Client: The target is a TNase-like domain-containing protein from a bacterium, and the binder is an 87-residue minibinder. Here are both sequences.
Target: MSYKYEYTNCKVKKIVDGDTIDIDIDLGFDCWLHNQRIRLAGIDTPESRTRNIDEKALGLAAKRRLKEVCKGTIKLVSHGRDKYGRILGTIFTPEGTDICFLLIEEGHAVEYHGGTKKIWA
Starting binder: QYIQDGNIFMDRDGGDFDIYYRDLNGKPQHVSILPFEGVKTLEDMAKFIKENAKLSLAEQRAVLIDYGFEEDEDEYKALLVIFKLLQ

Predicted starting complex, target first:
């Protein structure tokens, strides 16, 4: 079995960057994991915290877009942890929209599975 | 690895800078900051904090905005407190 668990009741706490969020995860039985940092699976977005003016603008745009679509309640599909120990996950709106795919489709993100990152600007 | 100023401890376990400090009211606080341009090691972050703590508040705000921190973010607010603690 691939490492894939679904958590349908997650509360968005913070958009950290265009590919990183903090959430509270409902485990059931009145048990929650609070303030869990999620790296969005399979994507890379431009760096928002940079003095490269063009990349910063792209990164802040990606972050702003994520803030617009990723709020309130979301579904997390966990793919385990990455080599840095972060939770690697795909996230969905309650309506079923794959937010990771949406960011790629809108040009805010590129597919990424490790290796050399895109040079955005 | 850390800034030793009595009230500030910084560590990097995994991908983020974890900074533990007591705010201006003495309340313990924690902030987790992703590495950013030019600030990739604990030494980089310690230098960033030390150098910017010498600036005026207006200059500190301008530097953080220039780096892409947003004024409503926990990291922005936390860094301004940390700069103040080192003055």
């Amino acid at each position: 079995m691939s490492y894939k668990y679904e958590y349908t009741n997650c509360k968005v706490k913070k958009i950290v960057d265009g590919d990183t969020i903090d959430i509270d995860i409902d485990l059931g039985f009145d048990c929650w994991l609070h303030n869990q940092r999620i790296r969005l699976a399979g994507i890379d977005t431009p760096e928002s915290r940079t003095r490269n003016i063009d990349e910063k603008a792209l990164g802040l745009a990606a972050k702003r877009r994520l803030k617009e679509v990723c709020k309130g309640t979301i579904k997390l599909v966990s793919h385990g942890r990455d080599k840095y120990g972060r939770i690697l996950g795909t996230i969905f709106t309650p309506e079923g929209t794959d937010i990771c795919f949406l960011l790629i489709e809108e040009g805010h993100a590129v597919e990424y599975h490790g290796g050399t990152k895109k040079i955005w600007a | 690895q850390y800034i030793q100023d009595g009230n500030i401890f910084m560590d990097r376990d995994g991908g983020d800078f974890d900074i533990y400090y007591r705010d201006l009211n003495g309340k313990p606080q924690h902030v987790s900051i992703l590495p950013f341009e030019g600030v990739k090691t604990l030494e980089d972050m310690a230098k960033f904090i030390k150098e910017n703590a010498k600036l005026s508040l207006a200059e500190q705000r301008a530097v953080l905005i220039d780096y892409g921190f947003e004024e409503d973010e926990d990291e922005y607010k936390a860094l301004l407190v940390i700069f103040k603690l080192l003055q």
Where on the target does the binder sit?

Consultant: On a largely basic face. Helices contribute Lys56, Leu60, Lys63 and Lys67; strands contribute Lys14, Val16, Asp17, Thr20, Arg37, Arg81, Gly85 and Arg86; loops add Glu47 to Asn52 and Tyr84. Bear in mind that a computer model predicted every structure and every outcome we discuss; none was measured.

Client: Trial 1 is S32T/F36R/E37A/Y67T. Ser32 ends a strand, Phe36 and Glu37 are in the next loop, and Tyr67 is at the end of helix 2. Is the set harmful or helpful?

Consultant: Harmful, apparently: it is predicted to be far worse, so the working design stays as it is. There, binder Phe36 lies against target Arg49, Glu37 hydrogen-bonds around Thr50 and Arg51, and Tyr67 reaches Arg51. The variant has no reliable predicted placement, so no new contacts can be read. F36R puts positive charge where the target is already positive, which may contribute, but the four mutations can't be separated.

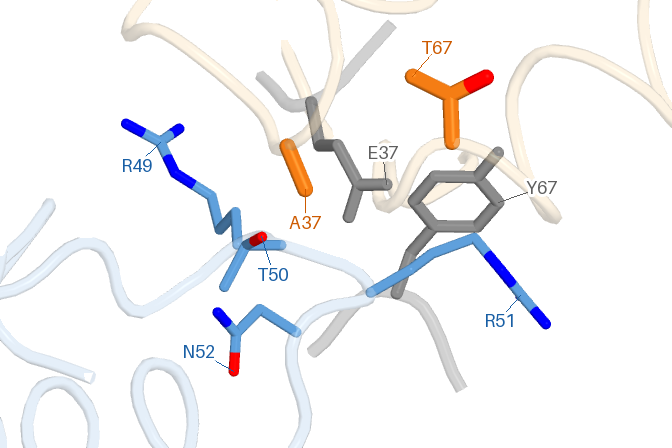
E37A and Y67T beside target residues Arg49 to Asn52; old side chains are gray, new ones orange and the target's blue. Throughout, dashed lines are the polar contacts of just the one model drawn; the text goes by what most predictions agree on, which may be fewer bonds.

Client: Trial 2 is Y67W alone. Is it likely to strengthen binding?

Consultant: No, probably neutral; the prediction is about level, and Tyr67 stays. Trp67 keeps the backbone pairing with the target's Thr50 and gains side-chain contact there, but loses Tyr's hydrogen bond to Arg51. One large aromatic replaces another, which may be why little changes.

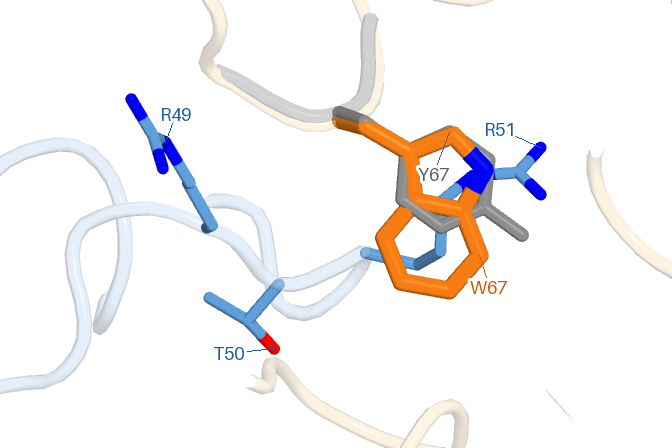
Y67W beside target residues Arg49, Thr50 and Arg51.

Client: Trial 3 is E73D, in the loop before helix 3. Is it expected to increase the binder's affinity for the target?

Consultant: Yes, an increase is expected, and the working design now carries Asp73. Both acids form salt bridges with the target's Arg49 and Lys63, so the charge pairing survives the shorter side chain. The visible gain is next door, where binder Asp74 now pairs with target Lys14. That extra pairing may account for the improvement.

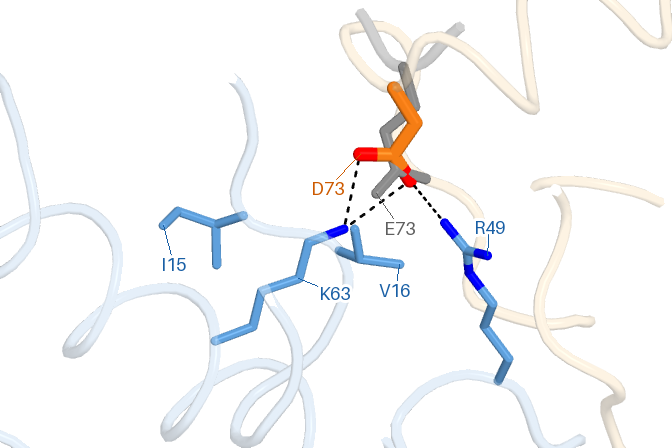
E73D beside target residues Ile15, Val16, Arg49 and Lys63.

Client: Trial 4 is E37D/Y67L/D72M/D74E. Does it improve, impair or maintain binding?

Consultant: It likely impairs it, by a large predicted margin, and the working design is unchanged. Asp37 keeps most of Glu37's hydrogen bonds, and Leu67 keeps the backbone pairing with Thr50. The losses are among the acids: Met72 can't form Asp72's salt bridge with target Lys67, Glu74 no longer meets Lys14, and binder Glu70 loses Lys67. Weaker charge pairing is a plausible reason, though no single mutation can be blamed.

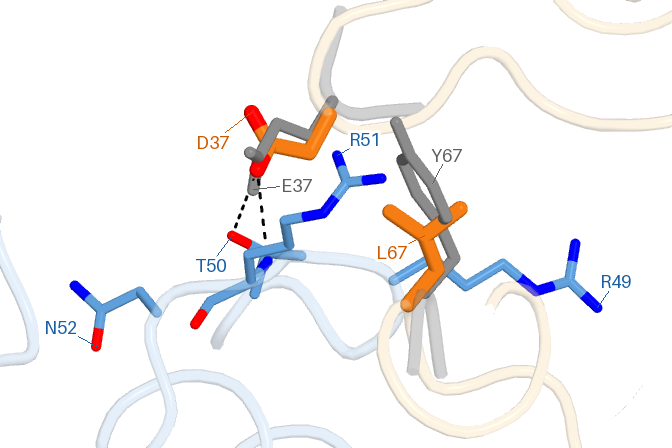
E37D and Y67L beside target residues Arg49 to Asn52.

Client: Trial 5 is F36D alone. Harmful or helpful?

Consultant: Harmful, apparently, and predicted to be far worse; Phe36 stays. Phe36 rests on the target's Arg49, whereas the Asp variant gets no dependable placement. An acid near an arginine sounds attractive, but here it seems not to replace the broad aromatic surface.

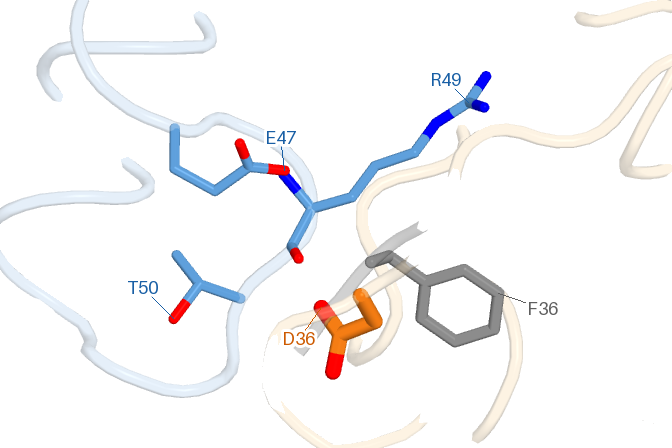
F36D, laid onto the earlier design's pose, beside target residues Glu47, Arg49 and Thr50.

Client: Trial 6 is L34R/E37N/Y67F. Leu34 is in the loop after strand 3. Is this likely to strengthen binding?

Consultant: No, it probably weakens it, with a far worse prediction, so nothing is adopted. Leu34 covers the target's Val16 and Thr20; Arg34 swaps that for salt bridges with Asp17 and Glu47. Asn37 loses Glu37's side-chain hydrogen bonds to Thr50 and Arg51, while Phe67 keeps the Thr50 backbone pairing. The new salt bridges apparently don't repay the combined losses.

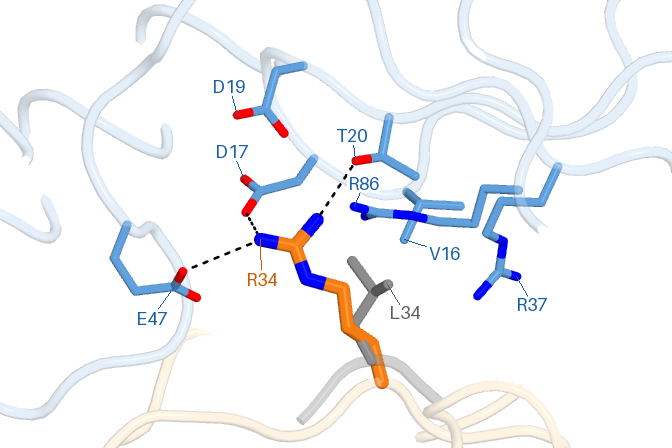
L34R beside target residues Val16, Asp17, Asp19, Thr20, Arg37, Glu47 and Arg86.

Client: Trial 7 is I33V/L34V/Y67R. Ile33 is at the end of strand 3. Is affinity expected to increase?

Consultant: No; a decrease is expected, and the working design stands. Ile33 has only marginal contact either way. Val34 keeps the target's Val16 but trades Thr20 for Arg37. Arg67 sits close to target Arg51, and that meeting of like charges is a likely handicap, though the trial doesn't isolate it.

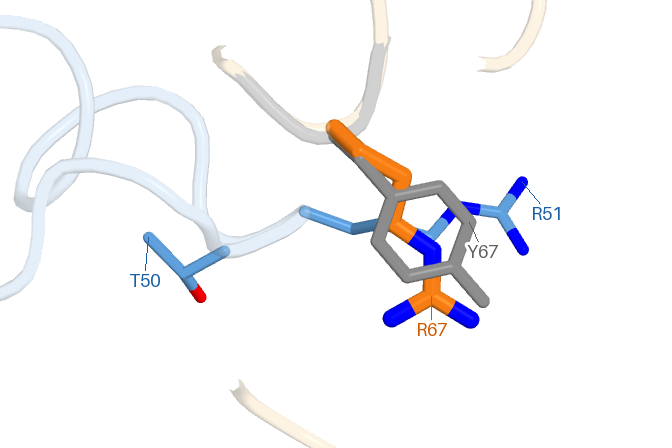
Y67R beside target residues Thr50 and Arg51.

Client: Trial 8 is D66E/F69Y/D73E/E75I. Asp66 is in helix 2, Phe69 in the following loop and Glu75 in helix 3. What is your estimate: improved, impaired or maintained?

Consultant: Likely impaired, and by a lot in the prediction; none of it is kept. In the working design, Asp66 pairs with target Lys56, Phe69 lies on Arg49, Asp73 pairs with Arg49 and Lys63, and Glu75 with Lys14 and Arg49. The variant's placement is too uncertain to show what replaces these. Ile75 has no charge to offer those basic residues, which probably hurts, but the other three mutations may matter too.

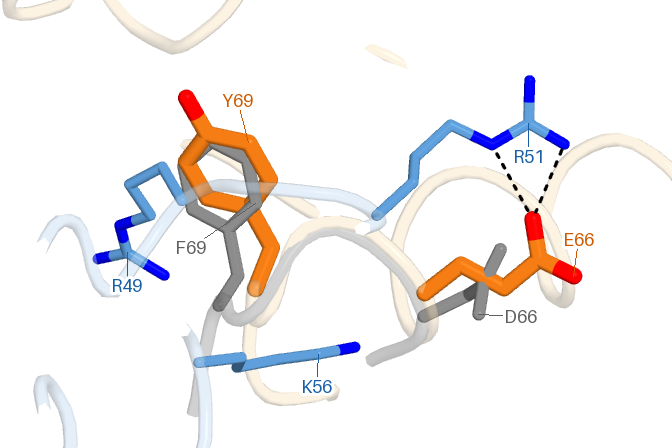
D66E and F69Y beside target residues Arg49, Arg51 and Lys56.

Client: Trial 9 is F36I/Y67F/F69I/D73N. Harmful or helpful?

Consultant: Harmful, apparently, again with a far worse prediction, so the working design holds. Phe36 and Phe69 both rest on the target's Arg49, and Asp73 pairs with Arg49 and Lys63. The set removes two aromatic rings and one negative charge, a likely cost, but without a trustworthy pose the shares can't be assigned.

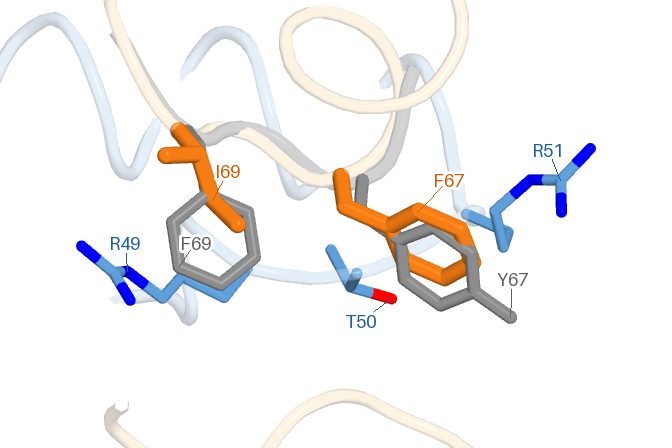
Y67F and F69I beside target residues Arg49, Thr50 and Arg51.

Client: Trial 10 is F69W alone. Is it likely to strengthen binding?

Consultant: No, it probably weakens it; the prediction is worse, and Phe69 stays. Trp69 still contacts the target's Arg49, but binder Asp72 loses its salt bridge with Lys67. Trp's extra bulk may disturb the loop, though the contacts don't prove that.

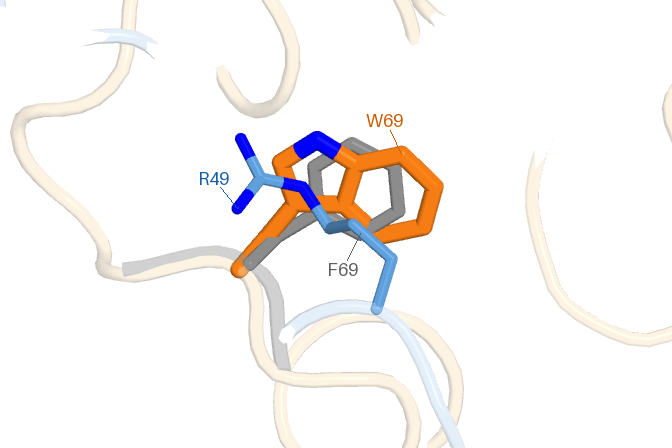
F69W beside target residue Arg49.

Client: Trial 11 is L34M/F36L/E37D/Y67M. Is affinity expected to increase?

Consultant: No; a decrease is expected, and a large one, so the mutations are dropped. Met34 loses the target's Val16, and Asp37 loses the backbone pairing with Arg49. Leu36 still touches Arg49 and Met67 still pairs with Thr50, while Glu75 gains a salt bridge with Arg37. Leu36 lacks Phe's aromatic ring, which may matter, but the trial can't single it out.

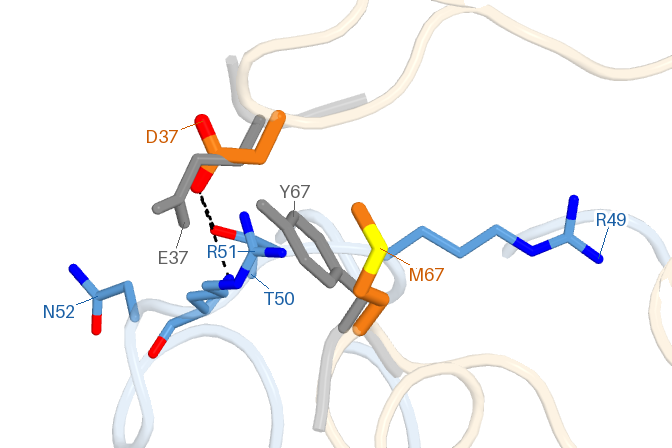
E37D and Y67M beside target residues Arg49 to Asn52.

Client: Trial 12 is R12M/D13K/A46E, with the first two in strand 1 and the third in helix 1. Improves, impairs or maintains?

Consultant: Likely improves, so the working design takes on all three. The contacts don't explain it: none of these positions holds the target firmly before or after, and Asp13 gives up only a marginal approach to Tyr84. Any benefit must be indirect, and can't be pinned on one mutation.

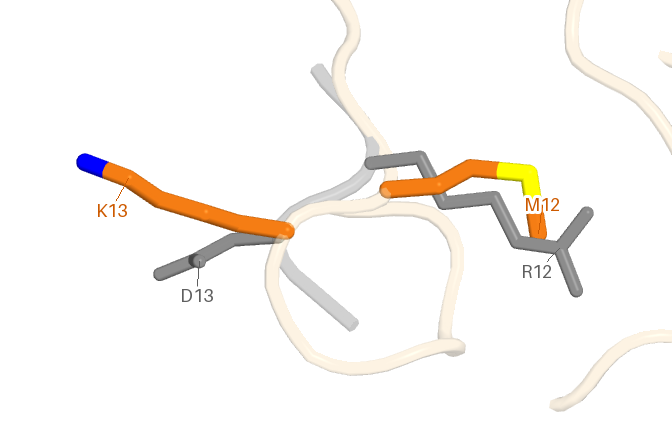
R12M and D13K, with no target residue close enough to be drawn.

Client: Trial 13 is L34Q/Y67F/F69Y. Harmful or helpful?

Consultant: Harmful, apparently; it is predicted to be worse, and the working design stays. Gln34 keeps the target's Val16 and hydrogen-bonds to Thr20, Phe67 keeps the Thr50 pairing, and Tyr69 still lies on Arg49. However, Glu75 loses its salt bridge with Arg49. That lost charge pairing may contribute, but which mutation causes it is unclear.

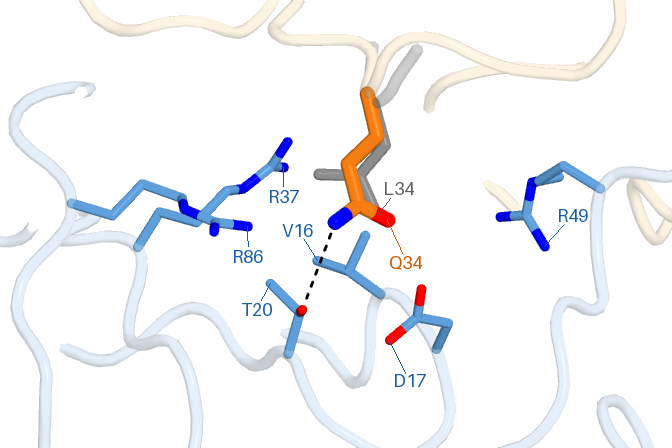
L34Q beside target residues Val16, Asp17, Thr20, Arg37, Arg49 and Arg86.

Client: Trial 14 is D73P alone. Is it likely to strengthen binding?

Consultant: No, it probably weakens it, given a worse prediction, and Asp73 remains. Uncharged Pro73 can't form the salt bridges with the target's Arg49 and Lys63. Binder Asp66 also loses Lys56, and Glu70 loses Leu60 and Lys63. New contacts appear, including one between binder Lys40 and target Glu47, but they seem not to compensate.

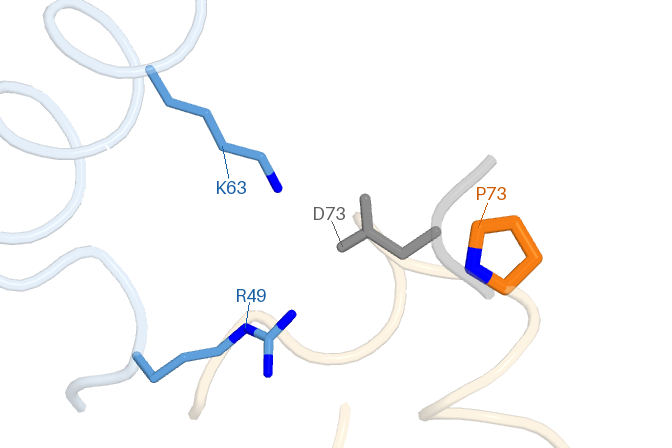
D73P beside target residues Arg49 and Lys63.

Client: Trial 15 is G14Q/Y20D/E37D/K47A. Gly14 is in a loop near the target's Tyr84 and Arg86, Tyr20 is in strand 2 and Lys47 in helix 1. Is affinity expected to increase?

Consultant: Yes, an increase is expected, and all four mutations join the working design. Gln14 turns a marginal approach into a hydrogen bond to the backbone of target Gly85. Asp37 gives up the hydrogen bond to Thr50 but gains a salt bridge with Arg51, and binder Tyr67 now hydrogen-bonds to Arg51. Positions 20 and 47 touch nothing on the target. The added polar and charged contacts are a reasonable explanation, but the credit is shared.

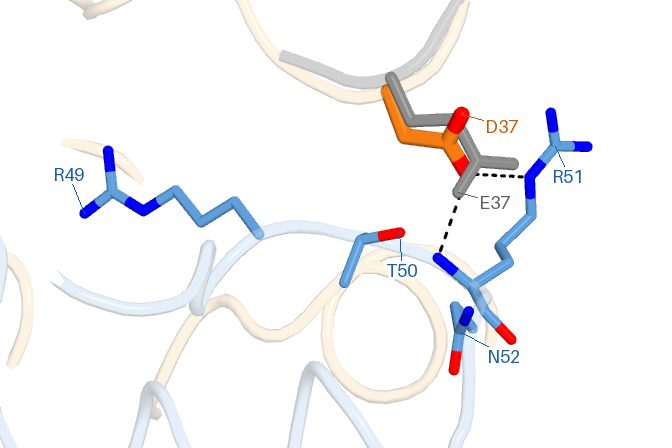
E37D beside target residues Arg49 to Asn52.

Client: Trial 16 is Q14D/S32E/L34R. Improves, impairs or maintains?

Consultant: Likely impairs, with a far worse prediction, so none is adopted. Asp14 loses the hydrogen bond to Gly85, and Glu32 loses both of Ser32's hydrogen bonds to the target's Arg37. Arg34 gains salt bridges with Asp17 and Asp19 but gives up Val16 and comes near Arg86. That like-charge approach may offset some of the gain, though all three changes are entangled.

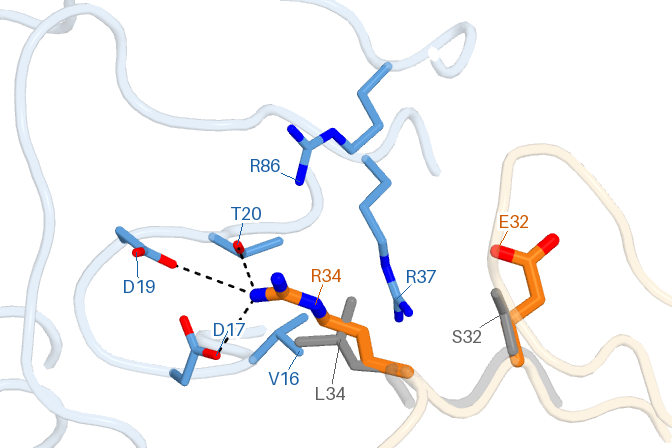
S32E and L34R beside target residues Val16, Asp17, Asp19, Thr20, Arg37 and Arg86.

Client: Trial 17 is F69L/E70Y/E75W. Glu70 is in the loop after helix 2. Harmful or helpful?

Consultant: Harmful, apparently, and far worse in the prediction; the working design is untouched. Leu69 still contacts the target's Arg49, and Tyr70 still covers Leu60 but loses the salt bridges with Lys63 and Lys67. Trp75 touches Val16 and Arg49 but loses the charge pairing with Lys14 and Arg49. Removing two acids from a basic surface is a likely cause, with F69L's part unknown.

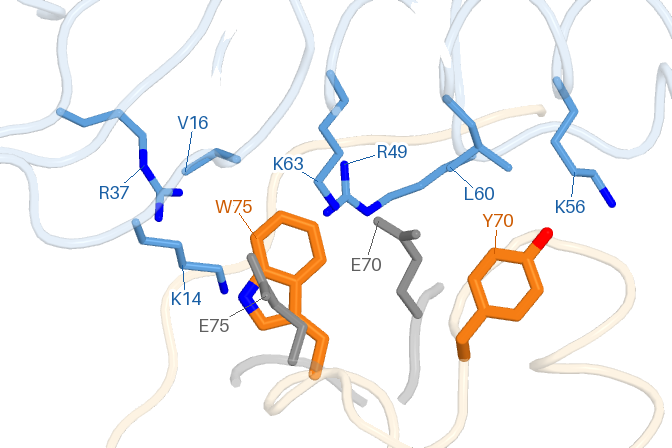
E70Y and E75W beside target residues Lys14, Val16, Arg37, Arg49, Lys56, Leu60 and Lys63.

Client: So which design finishes best?

Consultant: The working design after trial 15, predicted to be far better than the start. It carries R12M/D13K/G14Q/Y20D/E37D/A46E/K47A/E73D.
Final binder: QYIQDGNIFMDMKQGDFDIDYRDLNGKPQHVSILPFDGVKTLEDMEAFIKENAKLSLAEQRAVLIDYGFEEDDDEYKALLVIFKLLQ

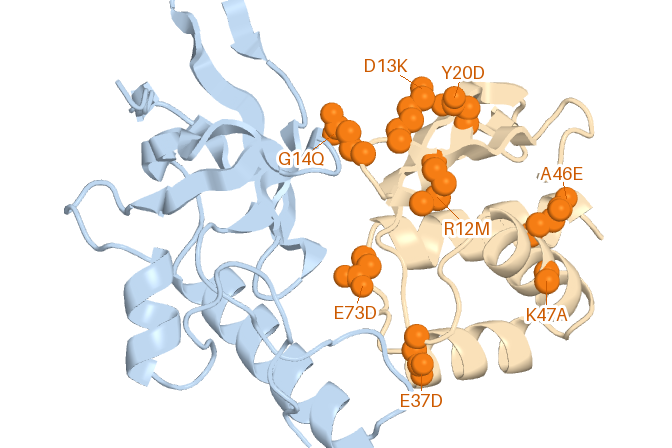
The whole final complex, with the target pale blue, the binder pale orange and side chains that differ from the start as orange spheres.

Client: What does this target want from a binder?

Consultant: The predictions favor acids facing its lysines and arginines. Asp66, Glu70, Asp72, Asp73, Asp74 and Glu75 form that row. Position 73 is the best tested: Asp beats Glu, and Pro alone is worse. Sets that remove acids at 70, 72 or 75 all do badly, though always alongside other changes.

Against Arg49, keep Phe at 36 and 69. F36D and F69W each fail alone, and every other substitution there sits in a losing set. At 34, keep Leu over Val16 and Thr20; Arg, Val, Met and Gln all appear in losing sets, even when Arg finds acidic partners. Position 67 tolerates Trp, while smaller or charged replacements remain unresolved because they were never tried alone.

Asp at 37 and Gln at 14 look favorable in the final design, but they arrived together, and Asp37 also appears in two losing sets. Ser32 is worth keeping for its hydrogen bonds to Arg37. Avoid placing positive charge near the target's arginines, and don't assume a new salt bridge repays lost packing. Finally, the gain from trial 12 is a reminder that some predicted improvements have no explanation at the interface.